The target is McHr, a protein from Bacteroidota, and the binder is a 72-residue minibinder.

Target sequence: MALFEWEPRYSVHIDEFDEHHQKLLALLRKLHQSMLDGQGKQVVGTILDDLKSYTQYHFGAEEEKMGKLGYPKVTEHKNQHKVLIDQLDELIKDYKADKREITTDTYRFLNNWLTKHIMSADKQYTAFFKDKGM

Starting binder sequence: NRRFIRRLKKMLKEAKREFKENAKKYAKKIEENPGGSPEKRAELIEEAADDLRDIALFMFSIMQAIFRRSQQ

Folding the sequences together gives this model.
């Protein structure tokens, strides 16, 4: 068993979004491995930027689908996305400004940041999206 | 590189501290169970298992990295 591996319980039963979630996990694995390989600050910073960019892309895709289909909790879900993006942005800014090192606690934060959102908020939309034909 | 191995050993020490601290925190929360319901107790146990597993996996990966570099 390895860190940041896809698990069947993470599925939201929508292939597009499962692929996005798997890519996010892959970026976290890449970040972790870069630290274990002794990669420099610029390489680690680039991976963090890629993680942020892909997160924004993925959240945008979810929010667009929610808007098109009339998901009742779209505003609540968007607010959760904003909190998650703000947390990631603060981490990246502090890291690049030498205010923060990437530690074990950081990887625990990032794992929970992603997987708990999937398991709580994202799984809530599955039944609604399936009812609308997704 | 001696400097990088030293940094990995520091990360490992921090992870060990986090494991011990979180294990104590969860043991206390489960013992005190301020809400009292069986459902709340089960949630705390699952949360503890997940969190401690993740810390242990981080520790293991760091130990493997130290071992690999010590072979050089």
């Amino acid at each position: 068993m390895a860190l940041f591996e896809w698990e069947p319980r993470y599925s939201v039963h929508i292939d597009e979004f499962d692929e996005h979630h798997q890519k996010l996990l892959a970026l976290l694995r890449k970040l972790h491995q870069s630290m274990l390989d002794g990669q420099g600050k610029q390489v680690v910073g680039t991976i963090l930027d890629d993680l942020k960019s892909y997160t924004q892309y993925h959240f945008g895709a979810e929010e667009e689908k929610m808007g098109k289909l009339g998901y009742p909790k779209v505003t609540e879900h968007k607010n959760q996305h904003k909190v998650l993006i703000d947390q990631l942005d603060e981490l990246i800014k502090d890291y690049k400004a030498d205010k923060r090192e990437i530690t074990t606690d950081t990887y625990r934060f990032l794992n929970n940041w992603l997987t708990k959102h999937i398991m709580s908020a994202d799984k809530q939309y599955t039944a609604f999206f399936k009812d609308k034909g997704m | 590189n001696r400097r990088f191995i030293r940094r990995l050993k520091k990360m490992l020490k921090e992870a060990k501290r986090e494991f011990k601290e979180n294990a104590k925190k969860y043991a206390k929360k489960i013992e005190e169970n301020p809400g009292g319901s069986p459902e709340k107790r089960a949630e705390l146990i699952e949360e503890a298992a997940d969190d401690l597993r993740d810390i242990a996996l981080f520790m293991f990966s760091i130990m493997q990295a130290i071992f690999r570099r010590s072979q050089q």

The site on the target combines helical residues (R9, H32, M35 to D37, T104, D105, Y107, R108, N111 and N112) with loop residues (M1, L3, F4, G38 and T103). The binder meets it with two helices. All structures and effects described here are computed predictions, not measurements. Each step makes one or more swaps in the working design, the best binder so far, and is judged against it.

What does F58L do in the binder's second helix?

It outperforms the starting design in silico and is kept. The phenylalanine lies against the target's L3, F4, H32, T104, Y107 and R108, and leucine retains all but F4 and R108. A smaller hydrophobic side chain may sit more comfortably here, despite touching less.

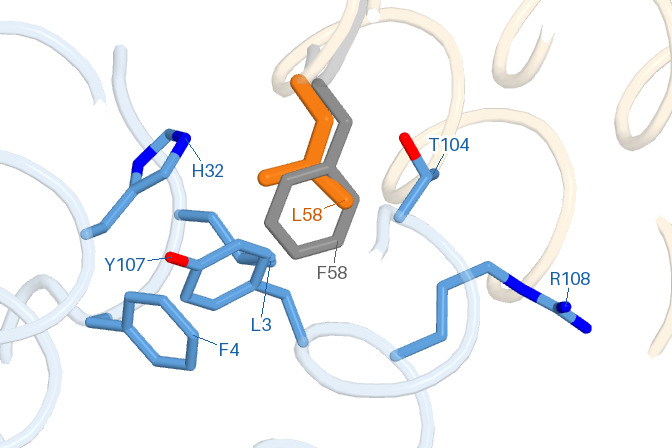
F58L among target L3, F4, H32, T104, Y107 and R108, with the old side chain gray, the new one orange and the target's residues blue. The close-ups each come from a single predicted structure, whose polar contacts are dashed; the text follows the consensus of the predictions, so the two can differ.

How does E18Q fare in the first helix?

It performs about the same in silico and is set aside. Glutamate forms a salt bridge with target R108 but sits near the like-charged D105, while neutral glutamine hydrogen-bonds to both. Losing an attraction and a repulsion together may even out.

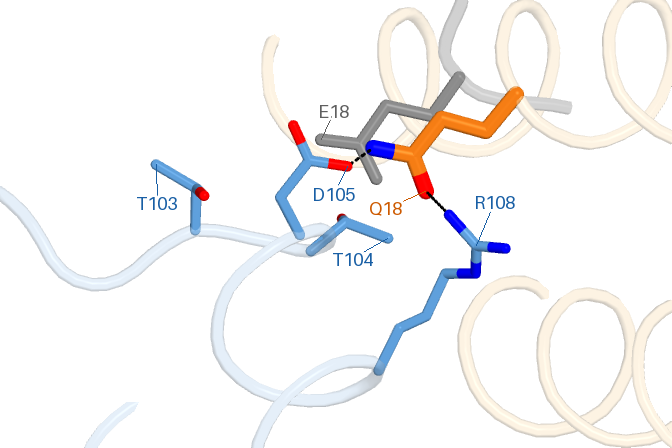
E18Q with target T104, D105 and R108.

What comes of L58M?

This swap underperforms in silico, so leucine stays. Methionine reaches target R108 but loses H32. Its long, flexible chain may suit this hydrophobic spot less well than a compact, branched one.

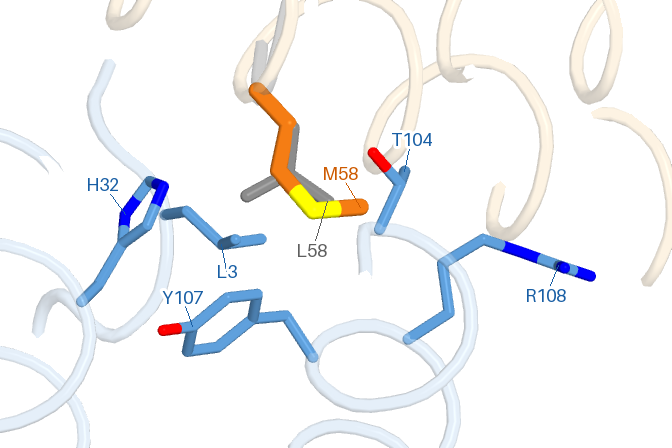
L58M with target L3, H32, T104, Y107 and R108.

What happens with A15E in the first helix?

The variant underperforms in silico. Alanine simply rests on target T104. Glutamate adds a hydrogen bond there and a salt bridge to R108, but brings its charge close to D105, and binder N22 loses its hydrogen bond to R108. The extra bulk and repulsion may outweigh the new bonds.

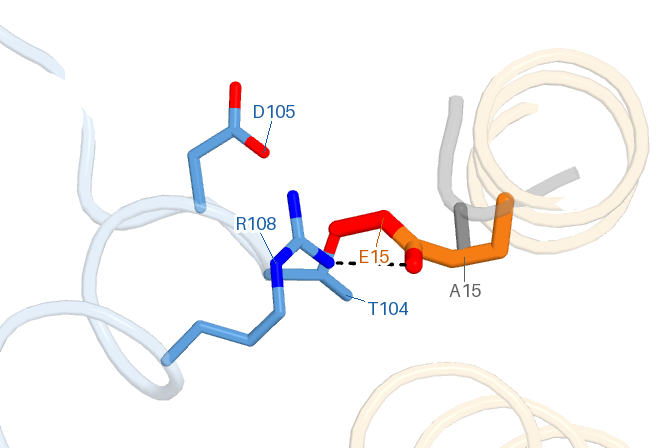
A15E with target T104, D105 and R108.

How do F4H+E18Y perform together?

The pair outperforms the working design in silico, and both first-helix swaps carry forward. Where phenylalanine only lies against target L36, D37 and G38, histidine hydrogen-bonds to the backbone of L36 and G38. Tyrosine gives up glutamate's salt bridge and its repulsion from target D105, lying across T104, D105 and R108 and hydrogen-bonding to the latter two. Binder E14 also gains a hydrogen bond to T104. Neither swap can be credited alone.

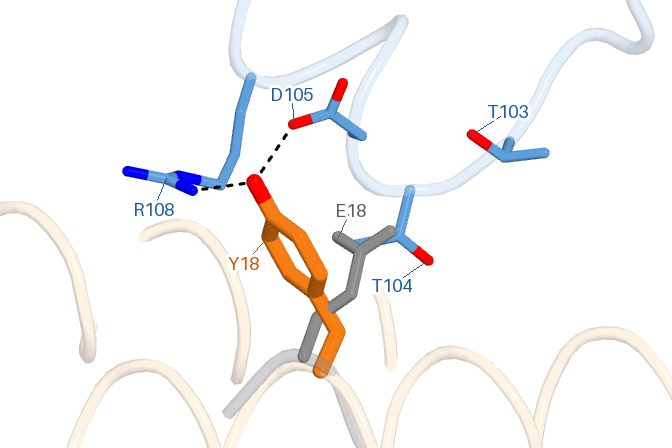
E18Y with target T104, D105 and R108.

What does reversing a first-helix charge with E14K do?

The result is level in silico, and glutamate stays. Its hydrogen bonds to the side chain and backbone of target T104 disappear, while lysine only grazes E101. A new bond from binder R7 to the backbone of target L36 may help compensate.

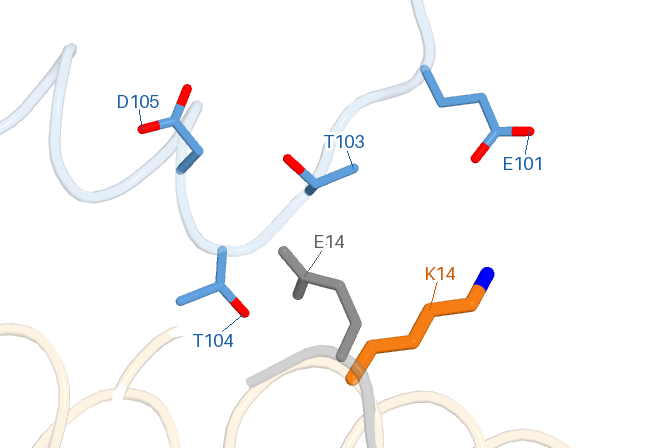
E14K with target E101 and T104.

And E14T+N22P?

Together they underperform by a wide margin in silico. Beforehand, binder E14 bonds to target T104 and N22 brushes R108. Afterward, the complex cannot be modelled reliably. Proline lacks the backbone hydrogen that a helix relies on and could disrupt the first helix, but its effect is not separated from threonine's.

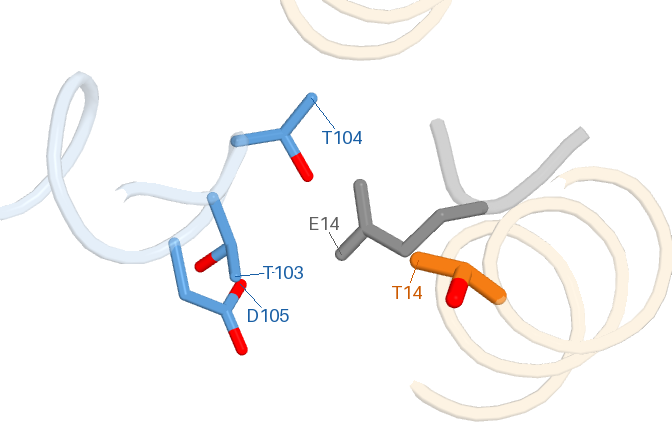
E14T with target T103, T104 and D105.

Where does E14M lead?

It underperforms in silico. Methionine gives up the hydrogen bonds to target T104 and finds no lasting contact. Since lysine loses the same bonds at no clear cost, their loss cannot be the whole explanation. This position may simply prefer a charged side chain.

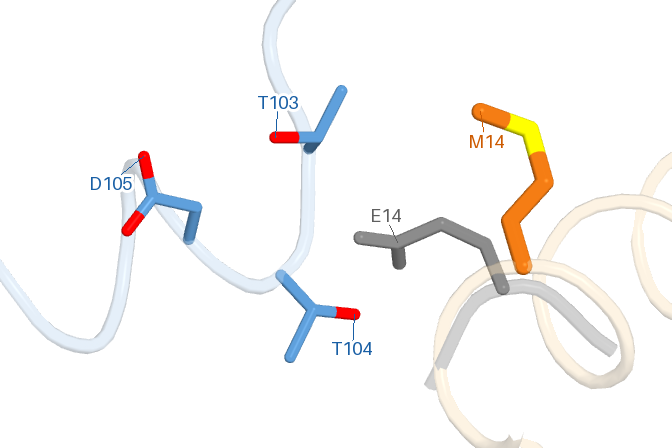
E14M with target T103, T104 and D105.

What if L58F restores the original residue?

The reversal underperforms in silico. Phenylalanine keeps leucine's contacts with target L3, H32 and Y107 and adds T104, while binder D54 loses touch with L3. This agrees with the earlier comparison and suggests that fit matters more here than reach.

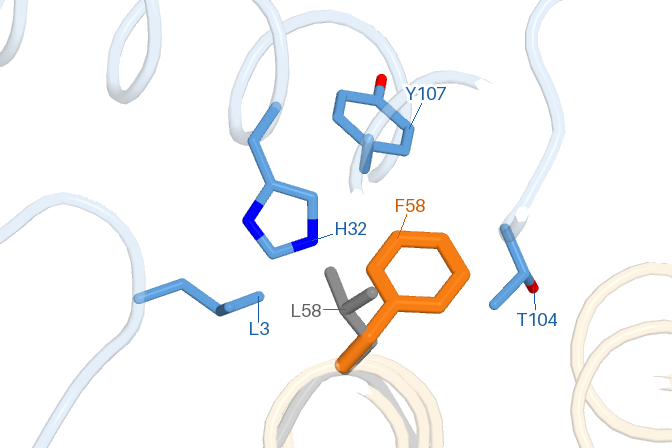
L58F with target L3, H32, T104 and Y107.

How does E14N compare?

It too underperforms in silico. Asparagine is polar, but shorter than glutamate and uncharged, and it merely skims target T104 without the hydrogen bonds. That fits a possible preference for a long, charged residue here.

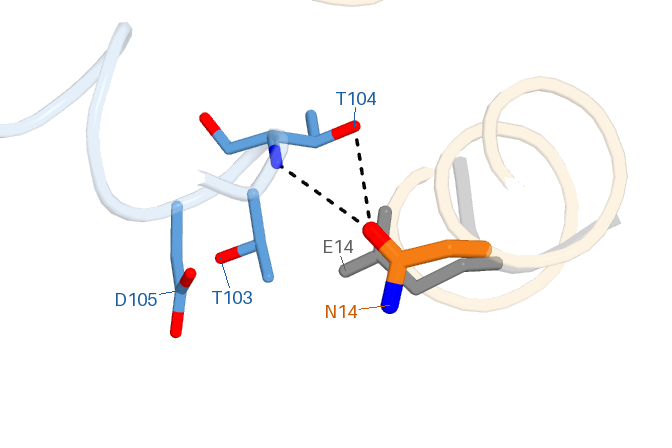
E14N with target T103, T104 and D105.

What is the effect of A15V?

Valine underperforms alanine in silico. Close contact with target T104 fades to a light touch, and neighboring binder E14 loses its hydrogen bonds to that residue. With glutamate also disfavored, position 15 seems to have little spare room.

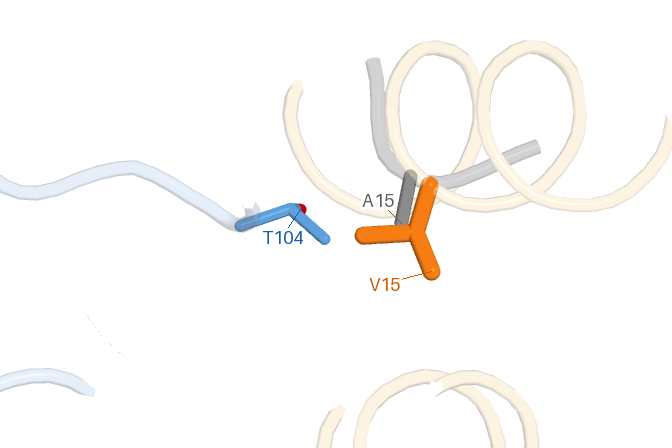
A15V with target T104.

What about H4T+M11Q, both in the first helix?

This combination underperforms in silico. Threonine loses histidine's hydrogen bonds to the backbone of target L36 and G38. Glutamine, like the methionine before it, touches the target only lightly, and binder E14 lets go of T104. The lost bonds may explain the decline, though the swaps' shares are unknown.

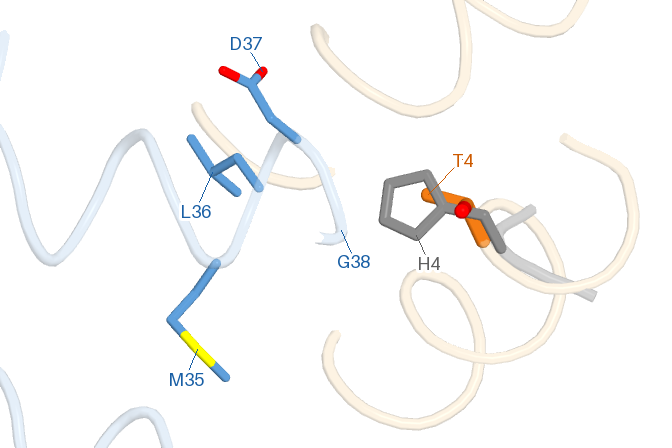
H4T with target L36, D37 and G38.

How does R53D play out in the second helix?

It makes no clear difference in silico and is not kept. Arginine sits near the like-charged target R9, and aspartate removes that repulsion without forming a stable contact. Binder D54 also loses its hydrogen bond to target N111, which may cancel any benefit.

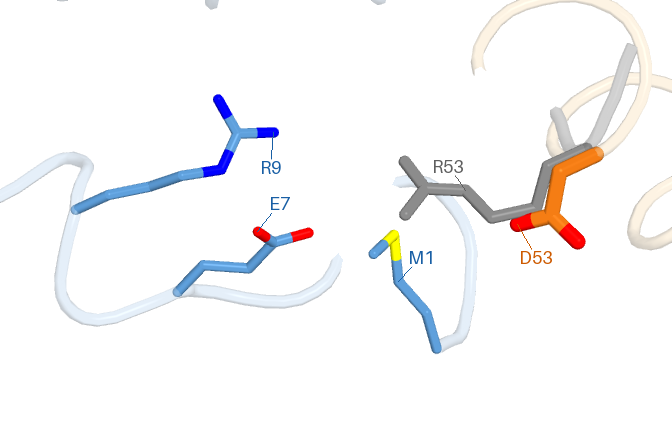
R53D with target M1, E7 and R9.

What does D54Q do next door?

It matches the working design in silico, so aspartate remains. Both residues touch target L3 and hydrogen-bond to N111, and glutamine also bonds to N112. An extra polar link apparently adds little here.

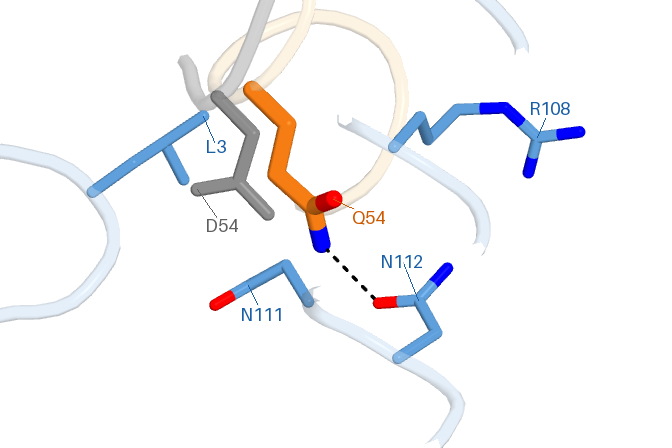
D54Q with target L3, N111 and N112.

How does L8M+D54N turn out?

The double swap underperforms in silico. In the first helix, methionine loosens leucine's hold on target L36. In the second, asparagine loses the bond to target N111 and only brushes L3, N111 and N112. Either loosening could be responsible.

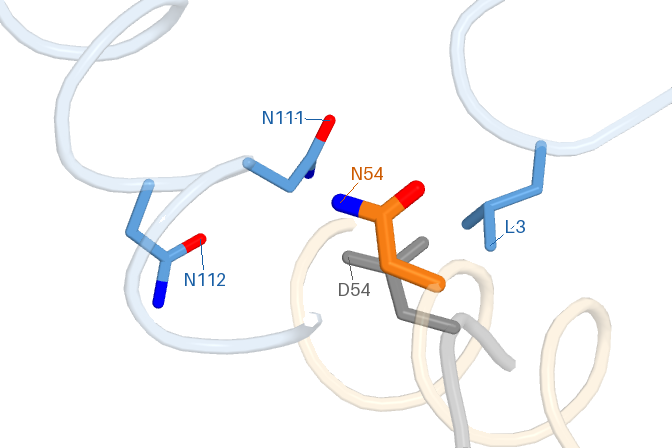
D54N with target L3, N111 and N112.

What follows from L8Y+R53Q?

The design underperforms severely in silico. The swaps replace the leucine resting on target L36 and the arginine near R9, and no trustworthy bound arrangement emerges. Because position 53 tolerates aspartate, crowding by tyrosine is the likelier cause, though it is not tested alone.

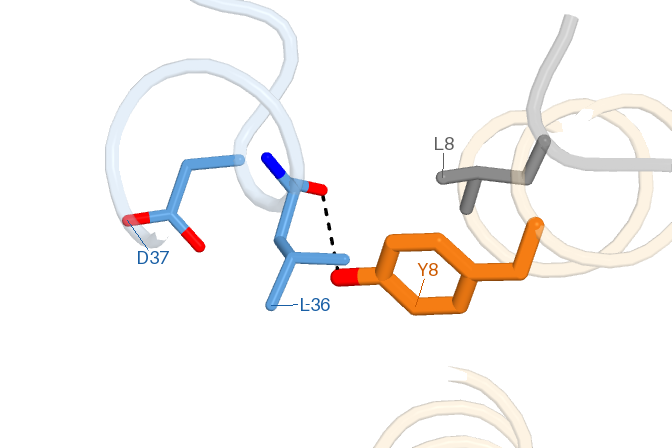
L8Y with target L36 and D37.

What happens with D54F?

It outperforms the working design by a large margin in silico and is kept. Aspartate offers a contact with target L3 and a hydrogen bond to N111. Phenylalanine forgoes the bond and spreads across L3, F4, Y107, R108 and N111. The ring probably buries hydrophobic surface, including the aliphatic stem of R108, that the polar residues leave exposed. Nearby contacts shift too, with binder I55 moving from target R108 to T104 and L58 leaving H32.

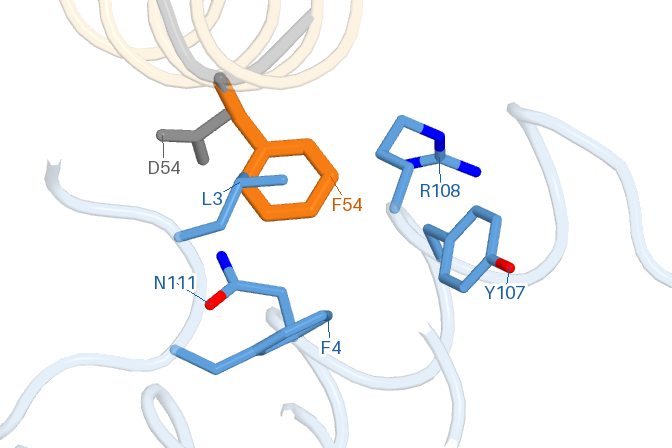
D54F with target L3, F4, Y107, R108 and N111.

And what does F54N do?

It underperforms sharply in silico, so phenylalanine stays. Of the ring's partners on the target, asparagine retains only L3, and binder S61 loses its hydrogen bond to H32. This supports the inference that broad nonpolar coverage is what position 54 contributes.

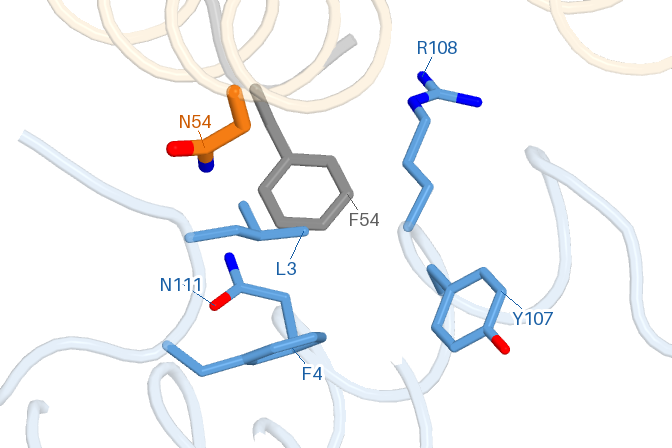
F54N with target L3, F4, Y107, R108 and N111.

The best design overall carries F4H+E18Y+D54F+F58L. It far outperforms the starting binder in silico, and its interface is predicted with confidence.

Final binder sequence: NRRHIRRLKKMLKEAKRYFKENAKKYAKKIEENPGGSPEKRAELIEEAADDLRFIALLMFSIMQAIFRRSQQ

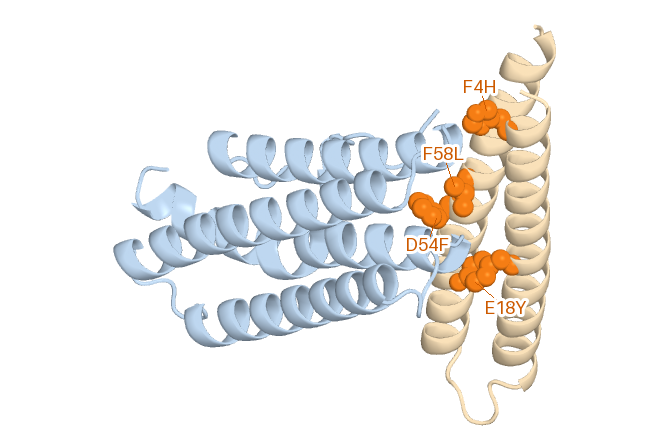
The whole final complex, with the target pale blue, the binder pale orange and side chains that differ from the start as orange spheres.

So what does this target want from a binder?

The predictions favor a hydrophobic center on the second helix. Binder position 54 does best with an aromatic ring covering target L3, F4, Y107, R108 and N111, and position 58 with leucine against L3, T104 and Y107. Binder I55 and L57 extend that patch, while D51 forms a salt bridge with target R108 and S61 hydrogen-bonds to H32.

On the first helix, the predictions favor a small residue at 15 and a long, charged one at 14, where glutamate bonds to target T104. Tyrosine at 18, bonding to target D105 and R108, is favored together with histidine at 4, although that histidine is not among the final modelled contacts. Binder R7, L8 and M11 hold the target's M35 and L36.

The predictions argue against polar residues at 54, phenylalanine or methionine at 58, and more bulk at 15. Proline at 22 and tyrosine at 8 are also suspect, though each is seen only alongside another swap. Removing a like-charge neighbor or adding a hydrogen bond does not by itself improve predicted binding.